A review of minibinder designs against RNA 2',3'-cyclic phosphodiesterase

The target is RNA 2',3'-cyclic phosphodiesterase from Bacillaceae.

Target sequence: MSSPHFFIAIPLPKDLKDLLAAWQAELKEFVPYKQWPHVDDFHVTLKFLGAVPNHRLQKLINELEIIENFAPFRTTVATIDTFGKPDKPRVLWAGVEKTESLFNLQNTVDTCAANVGLPKENRPYRPHITLAKKWDGPKTDQMGTIKQKFMDRTFELQVREIVVYQIFPSQKPKYKVVNSFQLVGGE

Starting minibinder, 86 residues: HNNPSFEDFLDFYLYLDEFDELSSSDVVKRLKKLAKIIAKSGLSEELEARFLQLLNKFEDEDDFEEAEEELEDILDEIYEELKKSQ

Computed backbone of the complex, before any changes:
Amino acid sequence: MSSPHFFIAIPLPKDLKDLLAAWQAELKEFVPYKQWPHVDDFHVTLKFLGAVPNHRLQKLINELEIIENFAPFRTTVATIDTFGKPDKPRVLWAGVEKTESLFNLQNTVDTCAANVGLPKENRPYRPHITLAKKWDGPKTDQMGTIKQKFMDRTFELQVREIVVYQIFPSQKPKYKVVNSFQLVGGE
Amino acid sequence: HNNPSFEDFLDFYLYLDEFDELSSSDVVKRLKKLAKIIAKSGLSEELEARFLQLLNKFEDEDDFEEAEEELEDILDEIYEELKKSQ
């Protein structure tokens, strides 16, 4: 038996998940990715945790209770973009607006993890929702055209909750909620 | 009882799978650490040899893009082989 692996994320509402699945279906006509996340696995990552012993996970869950002091906030899911080489990008994603509230939430989550001995991430936070991974086909010169097809597609995301997900790599969907925290500050 | 080589590999495998923005230097650093784990894992000699050849390609920046695609394939094979021993 392998040790359980976890991450902390913003879960998505059903209507956004269904919208993103429809985007995936459309995008499959144009780009050859090997992996397309299941509709129930869409999320915005806040912090990857990795393998975490149960006692440390419980301490982290206790630390994360301060998240309930955050007020709910809105951000925008908009456009598609990529990471990796422009002609065979490794990751295709939907953008998430970098609001001050979102960065403060992510920074607080990272600090909570550090307080229980988990390492800090030193990279700049770039919020996004992964739509596809692992390019598997000929190089493209059409990514700019494809992005333009999606440039006016937006969704207002109300951030009211964060979750601790456990990863089950051999399953589909592969993420399971093990704890949840509501943003209820100012209520 | 957990297999320590599989747990260490799984940490790396899930890290690469979950981190969408990878730099080549971060990948090489973590691959060198993984090579030590793979040497202890009981993996087939052929698969271990393929992994070490791939690591050399990553250290040559001219081959990084081709090596990245091959990396994802070999990590999937290693995962499946090590999973069977659980």
């Amino acid at each position: 038996m392998s040790s359980p692996h976890f991450f902390i994320a913003i879960p998505l509402p059903k209507d956004l998940k269904d919208l993103l699945a429809a985007w995936q279906a459309e995008l499959k006509e144009f780009v050859p990715y090997k992996q397309w996340p299941h509709v129930d696995d869409f999320h915005v990552t806040l912090k990857f945790l990795g393998a975490v012993p149960n006692h440390r996970l419980q301490k982290l869950i206790n630390e994360l209770e301060i998240i309930e002091n955050f007020a709910p906030f809105r951000t925008t899911v908009a456009t598609i973009d990529t990471f990796g080489k422009p002609d065979k990008p490794r990751v295709l994603w939907a953008g998430v607006e970098k609001t001050e509230s979102l960065f403060n939430l992510q920074n607080t989550v990272d600090t909570c993890a550090a307080n229980v001995g988990l390492p800090k991430e030193n990279r700049p936070y770039r919020p996004h929702i992964t739509l596809a991974k692992k390019w598997d086909g000929p190089k493209t010169d059409q990514m700019g055209t494809i992005k333009q097809k999606f440039m006016d597609r937006t969704f207002e995301l109300q951030v009211r909750e964060i979750v601790v997900y456990q990863i089950f790599p051999s399953q589909k969907p592969k993420y399971k909620v093990v704890n949840s925290f509501q943003l209820v500050g100012g209520e | 009882h957990n297999n320590p080589s599989f747990e260490d590999f799984l940490d790396f495998y899930l890290y690469l799978d979950e981190f969408d923005e990878l730099s080549s230097s971060d990948v090489v650093k973590r691959l060198k650490k993984l090579a030590k784990i793979i040497a202890k894992s009981g993996l087939s000699e052929e698969l271990e040899a393929r992994f070490l050849q791939l690591l050399n390609k990553f250290e040559d920046e001219d081959d990084f893009e081709e090596a990245e695609e091959e990396l994802e394939d070999i990590l999937d094979e290693i995962y499946e082989e090590l999973k069977k021993s659980q």

All structures and binding effects described here are computed predictions, not measurements.

The first design changes binder Leu22 to Phe and Glu65 to Tyr, and is predicted to bind about as well as the start, which remains the baseline. Each ring keeps its predecessor's partner: target Arg90 for loop position 22, and target Lys85 for position 65 in helix 4. Binder Glu18 also trades partners, with no evident net benefit.

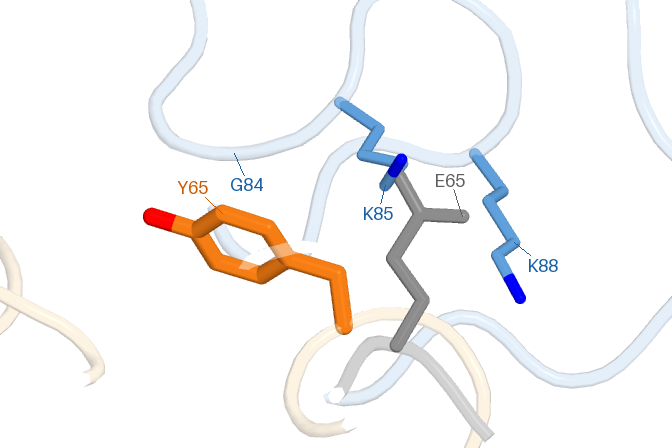
Glu65 to Tyr near target Gly84, Lys85 and Lys88, with the old side chain gray, the new one orange and target residues blue. Each close-up shows one of several predicted models, with close polar atoms joined by dashes; the text goes by what most predictions agree on, which may be fewer bonds.

Phe6 to Arg, Glu18 to Lys and Tyr79 to Val together are predicted to bind far worse, with no reliable placement on the target. Phe6 and Tyr79 only graze the target, but Glu18, in helix 1, lies against its Phe48, Ile167 and Tyr175 and forms a salt bridge with its Lys174. A lysine facing that positive charge is the likeliest problem.

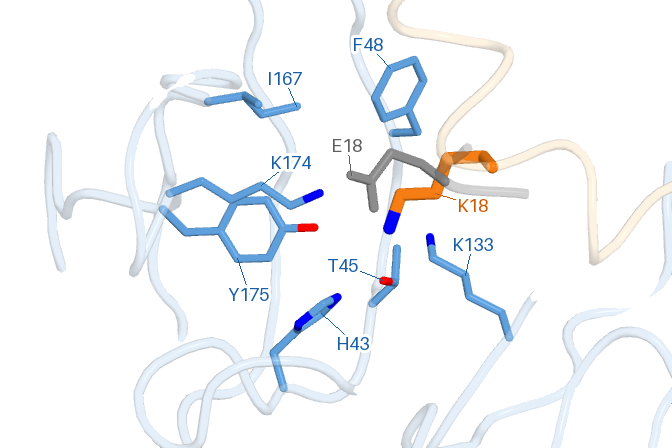
Glu18 to Lys among target Phe48, Lys133, Ile167, Lys174 and Tyr175.

With Glu21 to Tyr and Asp73 to Trp, the design is predicted to bind worse, and its position is uncertain. In the baseline, loop residue Glu21 pairs with target Arg126, and Asp73 in helix 4 with target Lys34. Neutral rings cannot replace either salt bridge, which may explain the loss.

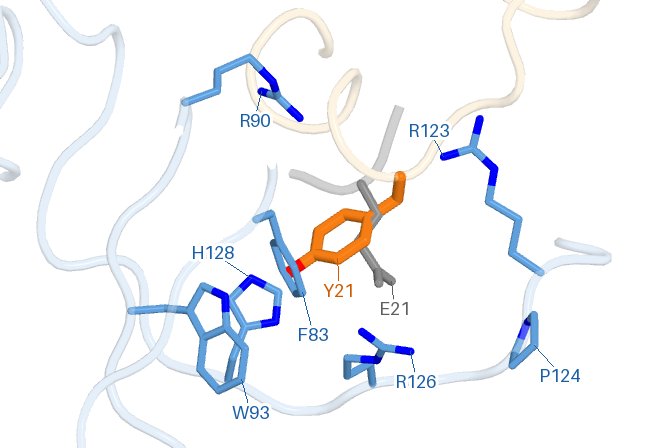
Glu21 to Tyr, overlaid on the baseline pose, near target Phe83, Arg123 and Arg126.

The next design takes Leu10 to Met and Leu14 to Val, both in helix 1, and is predicted to bind better. Met10 rests against target Ser2, which the leucine only brushed. Val14 keeps the contact with target His5 and exchanges Pro169 for Phe48, so the smaller side chain may let the helix sit more snugly. Binder Asp63 and Glu66 also gain salt bridges to target Lys85. Both substitutions enter the baseline, with their separate contributions unknown.

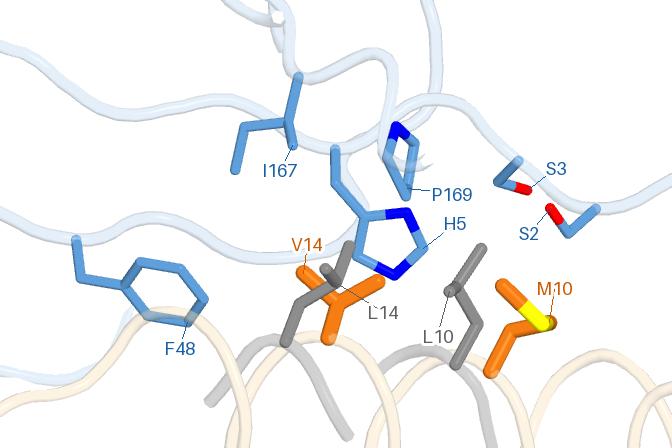
Leu14 to Val and Leu10 to Met beside target Ser2, His5, Phe48 and Pro169.

Combining Val14 to Phe with Leu22 to Phe gives a design predicted to bind far worse, without a dependable binding geometry. Phe22 was tolerated earlier, so suspicion falls on Phe14, whose ring may not fit the space valine occupies between target His5 and Phe48.

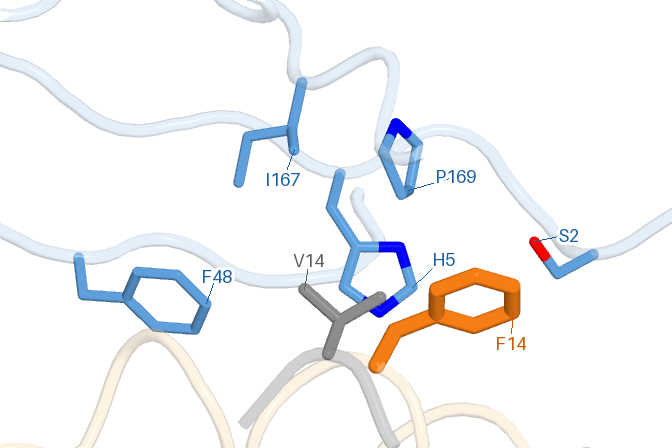
Val14 to Phe near target His5, Phe48, Ile167 and Pro169.

Tyr15 to Phe and Leu16 to Met, neighbors in helix 1, are predicted to bind worse as a pair. Either ring at 15 only skims target Phe48. Position 16 loses its backbone hydrogen bond to target Arg90, but binder Asp20 gains one, so the contacts offer no clear explanation.

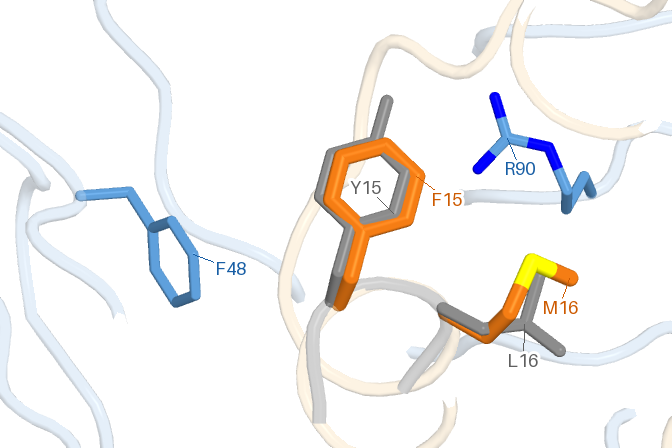
Tyr15 to Phe and Leu16 to Met with target Phe48 and Arg90.

A design carrying Glu18 to Asp and Glu69 to Leu is predicted to bind far worse. Asp18 keeps its polar links to target Lys174 and Tyr175, but no longer lies against the Tyr175 ring or bonds through its backbone to target Lys133. The binder shifts, and its Phe6 and Glu7 leave target Ser2. Leu69 removes a like charge near target Asp136 but makes only faint contacts. The shorter acid may be pulling helix 1 out of place.

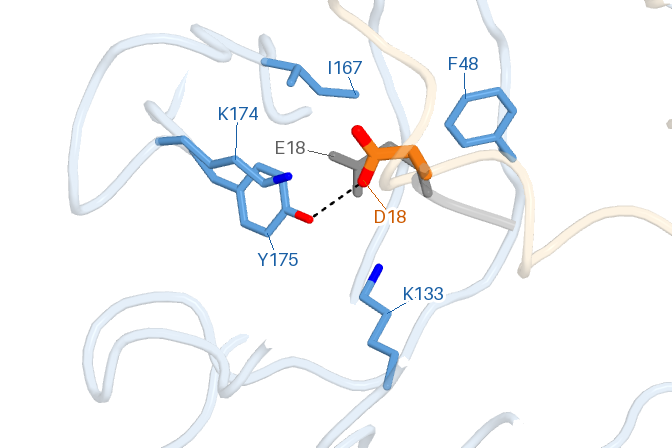
Glu18 to Asp among target Phe48, Lys133, Ile167, Lys174 and Tyr175.

Changing Asp20 to Glu and Glu72 to Arg yields a design predicted to bind far worse, with no settled pose. Loop residue Asp20 nestles against target Phe83 and Val91, hydrogen-bonds to His128 and Thr130, and pairs with Lys133. One extra carbon could upset so exact a network. Arg72 also turns a salt bridge with target Lys134 into a likely repulsion, so either substitution could be responsible.

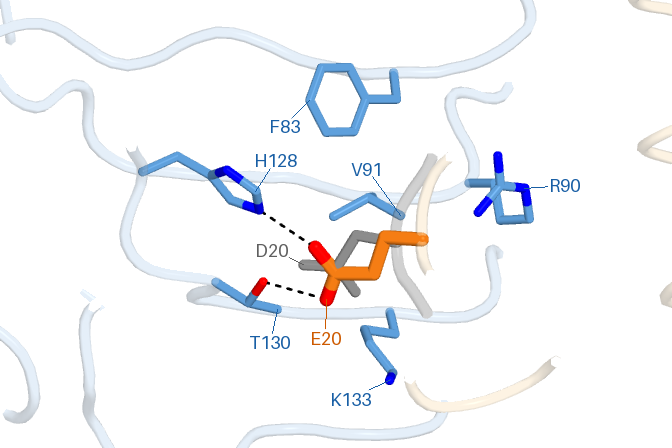
Asp20 to Glu among target Phe83, Val91, His128, Thr130 and Lys133.

Glu7 to Met, Glu18 to Phe and Asp20 to Phe produce a design predicted to bind far worse, which cannot be placed with confidence. These hydrophobic side chains cannot reproduce the acids' polar bonds to target Ser3, Lys174, Tyr175, His128, Thr130 and Lys133. Added bulk apparently offers no compensation.

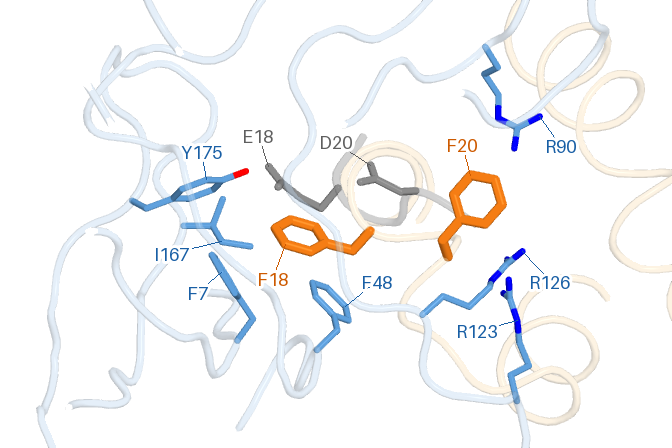
Asp20 to Phe and Glu18 to Phe near target Phe48, Arg90, Ile167 and Tyr175.

When Asp17 goes to Lys and Asp20 to His, the design is predicted to bind worse. Lys17, in helix 1, keeps the backbone bond to target Lys133 but loses the salt bridge to Lys174. His20 still bonds to target Thr130, yet gives up the His128 bond and the Lys133 salt bridge. Removing two acids from this basic patch is a plausible cause.

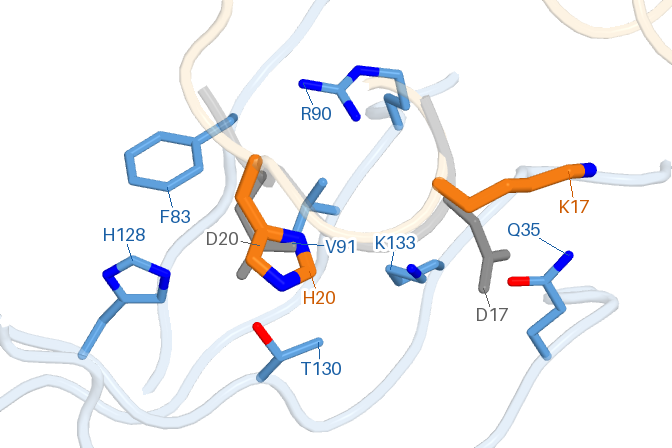
Asp20 to His and Asp17 to Lys near target His128, Thr130 and Lys133.

The combination of Glu18 to Asp, Phe19 to Met and Glu65 to Lys is predicted to bind far worse, and no trustworthy complex emerges. Besides shortening residue 18, it removes a loop ring that contacts target Phe48 and Arg123, and puts a positive charge near target Lys85, Lys88 and Arg90. Any of these could contribute.

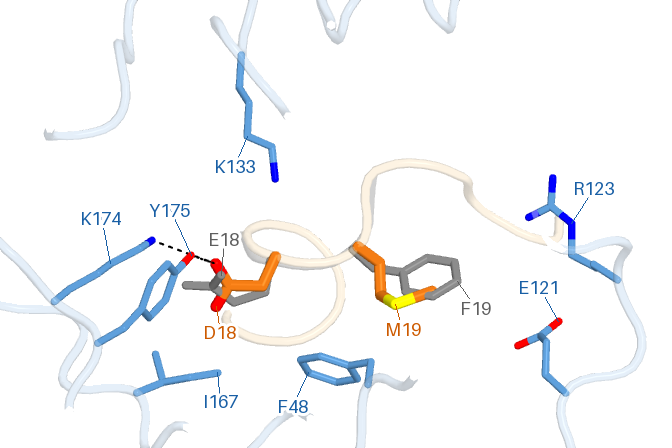
Glu18 to Asp and Phe19 to Met near target Phe48, Arg123, Lys174 and Tyr175.

Glu65 to Lys with Tyr79 to Trp is predicted to bind far worse, leaving the pose unresolved. Both original residues touch the target only lightly, so lost contacts explain little. Lys65 may be repelled by the target's nearby lysines and arginine, or Trp79 may be too large beside target Ser170.

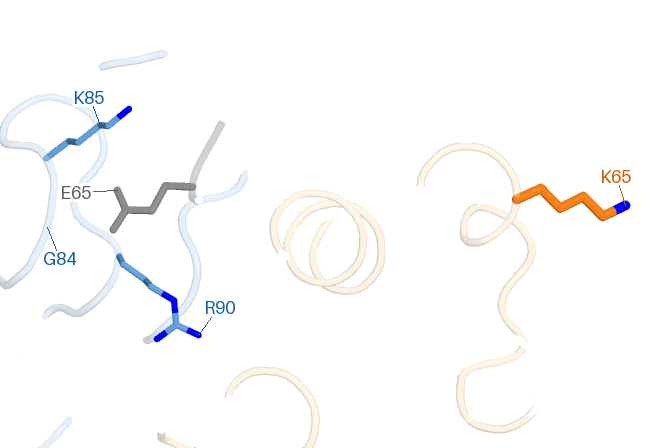
Glu65 to Lys, overlaid on the baseline pose, near target Gly84, Lys85 and Arg90.

Another design joins Glu18 to Asp, Glu69 to Tyr and Gln86 to Val, and is predicted to bind far worse. Asp18 again loses the target's Tyr175 ring and its backbone bond to Lys133, and the binder again shifts away from target Ser2. Tyr69 makes little contact, while Val86 drops a hydrogen bond to target Met1. The recurring pattern implicates Asp18, though it is never tested alone.

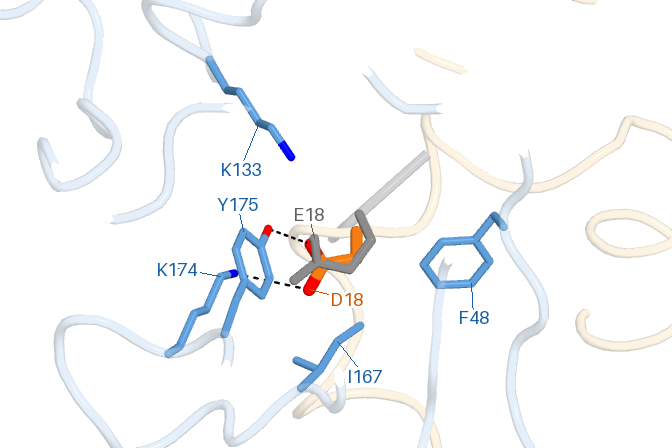
Glu18 to Asp beside target Phe48, Ile167, Lys174 and Tyr175.

With Glu18 to Asn, Leu22 to Pro and Glu68 to Tyr, the design is predicted to bind better. Asn18 stays against target Phe48, Ile167 and Tyr175 and hydrogen-bonds to Lys174 and Tyr175. It is about as short as aspartate, so length alone cannot explain the Asp18 results; a neutral amide may suit this partly hydrophobic site. Pro22 leaves target Arg90 and could stiffen the loop, while Tyr68 in helix 4 lies along Arg90 without the former salt bridge. All three are carried into the baseline and share the credit.

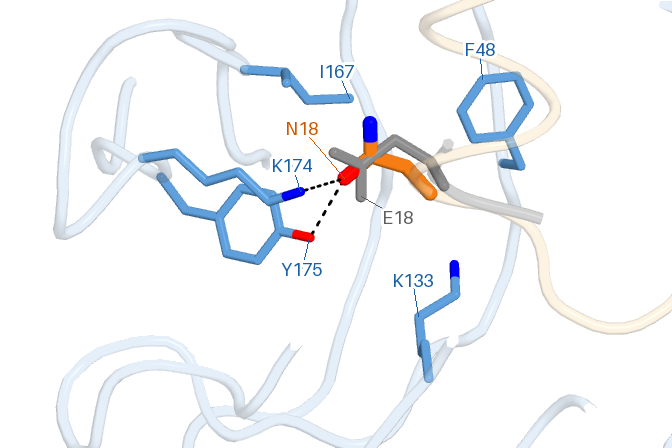
Glu18 to Asn among target Phe48, Lys133, Ile167, Lys174 and Tyr175.

Asp17 to His, Ser23 to Lys and Tyr79 to Lys make a design predicted to bind worse. His17, like Lys17 earlier, loses the salt bridge to target Lys174. Lys23 sets a positive charge against target Arg123, and Lys79 gives up the tyrosine's hydrogen bond to the backbone of target Ser170. Each is a plausible cost.

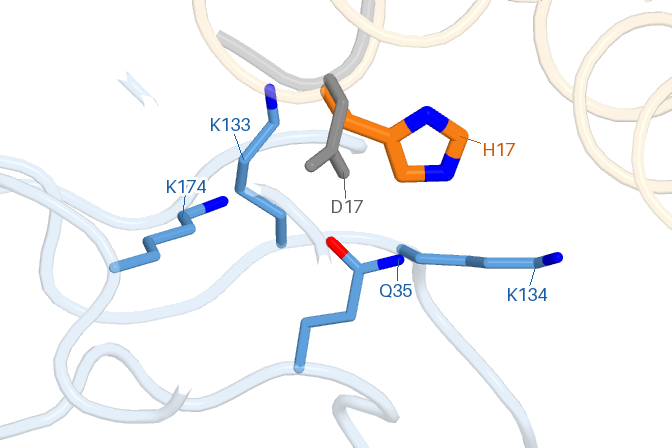
Asp17 to His near target Gln35, Lys133, Lys134 and Lys174.

Pairing Tyr15 to Lys with Glu65 to Tyr gives a design predicted to bind far worse. Lys15 still touches target Phe48 but offers it no aromatic face, and binder Asn18 slips off target Ile167. Tyr65 was tolerated earlier, which points toward Lys15. In this baseline, however, Glu65 has a salt bridge to target Arg90 that tyrosine forfeits.

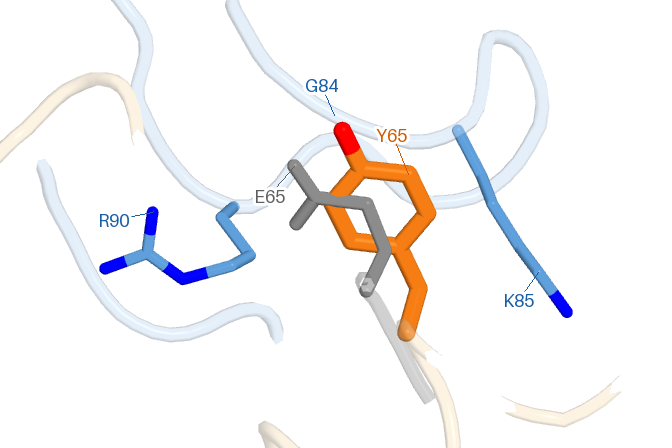
Glu65 to Tyr beside target Gly84, Lys85 and Arg90.

The design with Leu16 to Val and Tyr79 to Phe is predicted to bind better. Phe79, in helix 4, trades the hydrogen bond to target Ser170 for close contact with Pro169 and Ser170; without the hydroxyl, the ring may settle nearer the proline. Val16 loses a backbone bond to target Lys133, so any benefit from it is not apparent in its contacts. Both join the baseline.

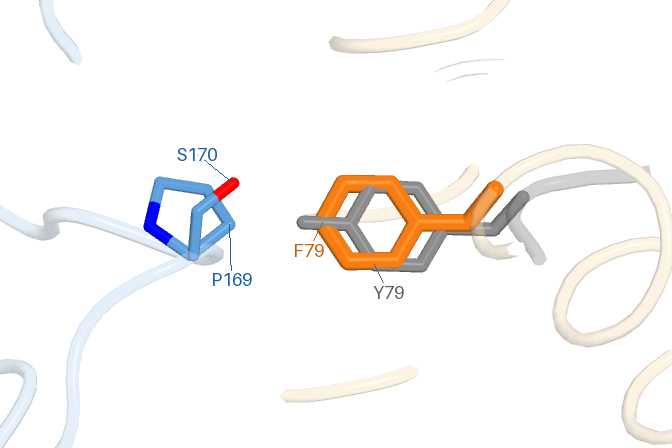
Tyr79 to Phe beside target Pro169 and Ser170.

Substituting His1 to Met and Glu65 to Ala gives a design predicted to bind worse. The binder's new Met1 gains a backbone hydrogen bond to the target's Met1. Ala65, however, loses the salt bridge to target Arg90 and most of the contact with Gly84 and Lys85, which probably outweighs that gain.

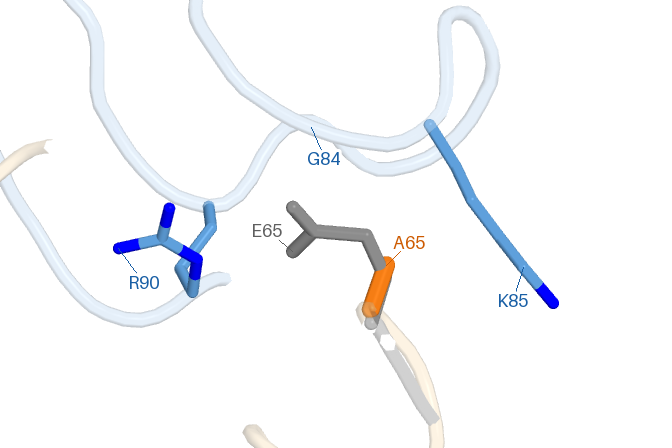
Glu65 to Ala near target Gly84, Lys85 and Arg90.

The best design overall carries Leu10 to Met, Leu14 to Val, Leu16 to Val, Glu18 to Asn, Leu22 to Pro, Glu68 to Tyr and Tyr79 to Phe. It is predicted to bind far better than the start, with a confidently modelled interface.

Its sequence is: HNNPSFEDFMDFYVYVDNFDEPSSSDVVKRLKKLAKIIAKSGLSEELEARFLQLLNKFEDEDDFEEAYEELEDILDEIFEELKKSQ

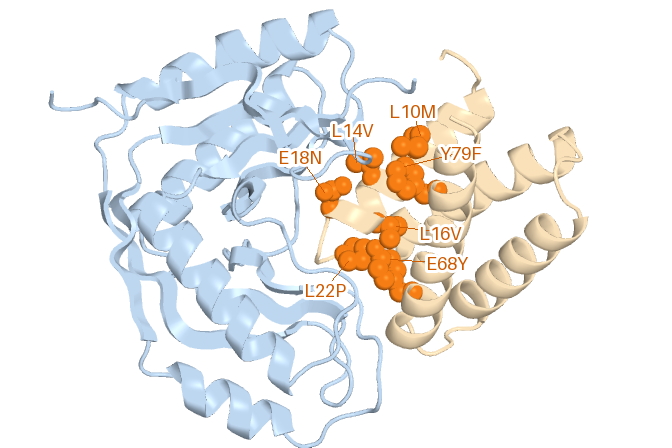
The whole final complex, with the target pale blue, the binder pale orange and side chains that differ from the start as orange spheres.

The predictions favor a binder whose helix 1 and following loop fit the target closely, with Met10 near target Ser2 and Pro169, a compact Val14 against His5, Phe48 and Ile167, and rings at binder positions 15 and 19 against Phe48. They favor Asn18 for bonding to target Lys174 and Tyr175, and Asp20 for the site formed by His128, Thr130 and Lys133. Acids at binder positions 17, 21 and 65 complement target Lys174, Arg126 and Arg90, while further helix 4 acids meet the target's lysines. Tyr68 against target Arg90 and Phe79 against Pro169 complete the favored surface.

The predictions weigh against a bulky ring at binder position 14, Asp, Lys or Phe at 18, replacing Asp20, and positive charges facing the target's basic patches. Because every design changes several residues at once, these preferences remain inferences.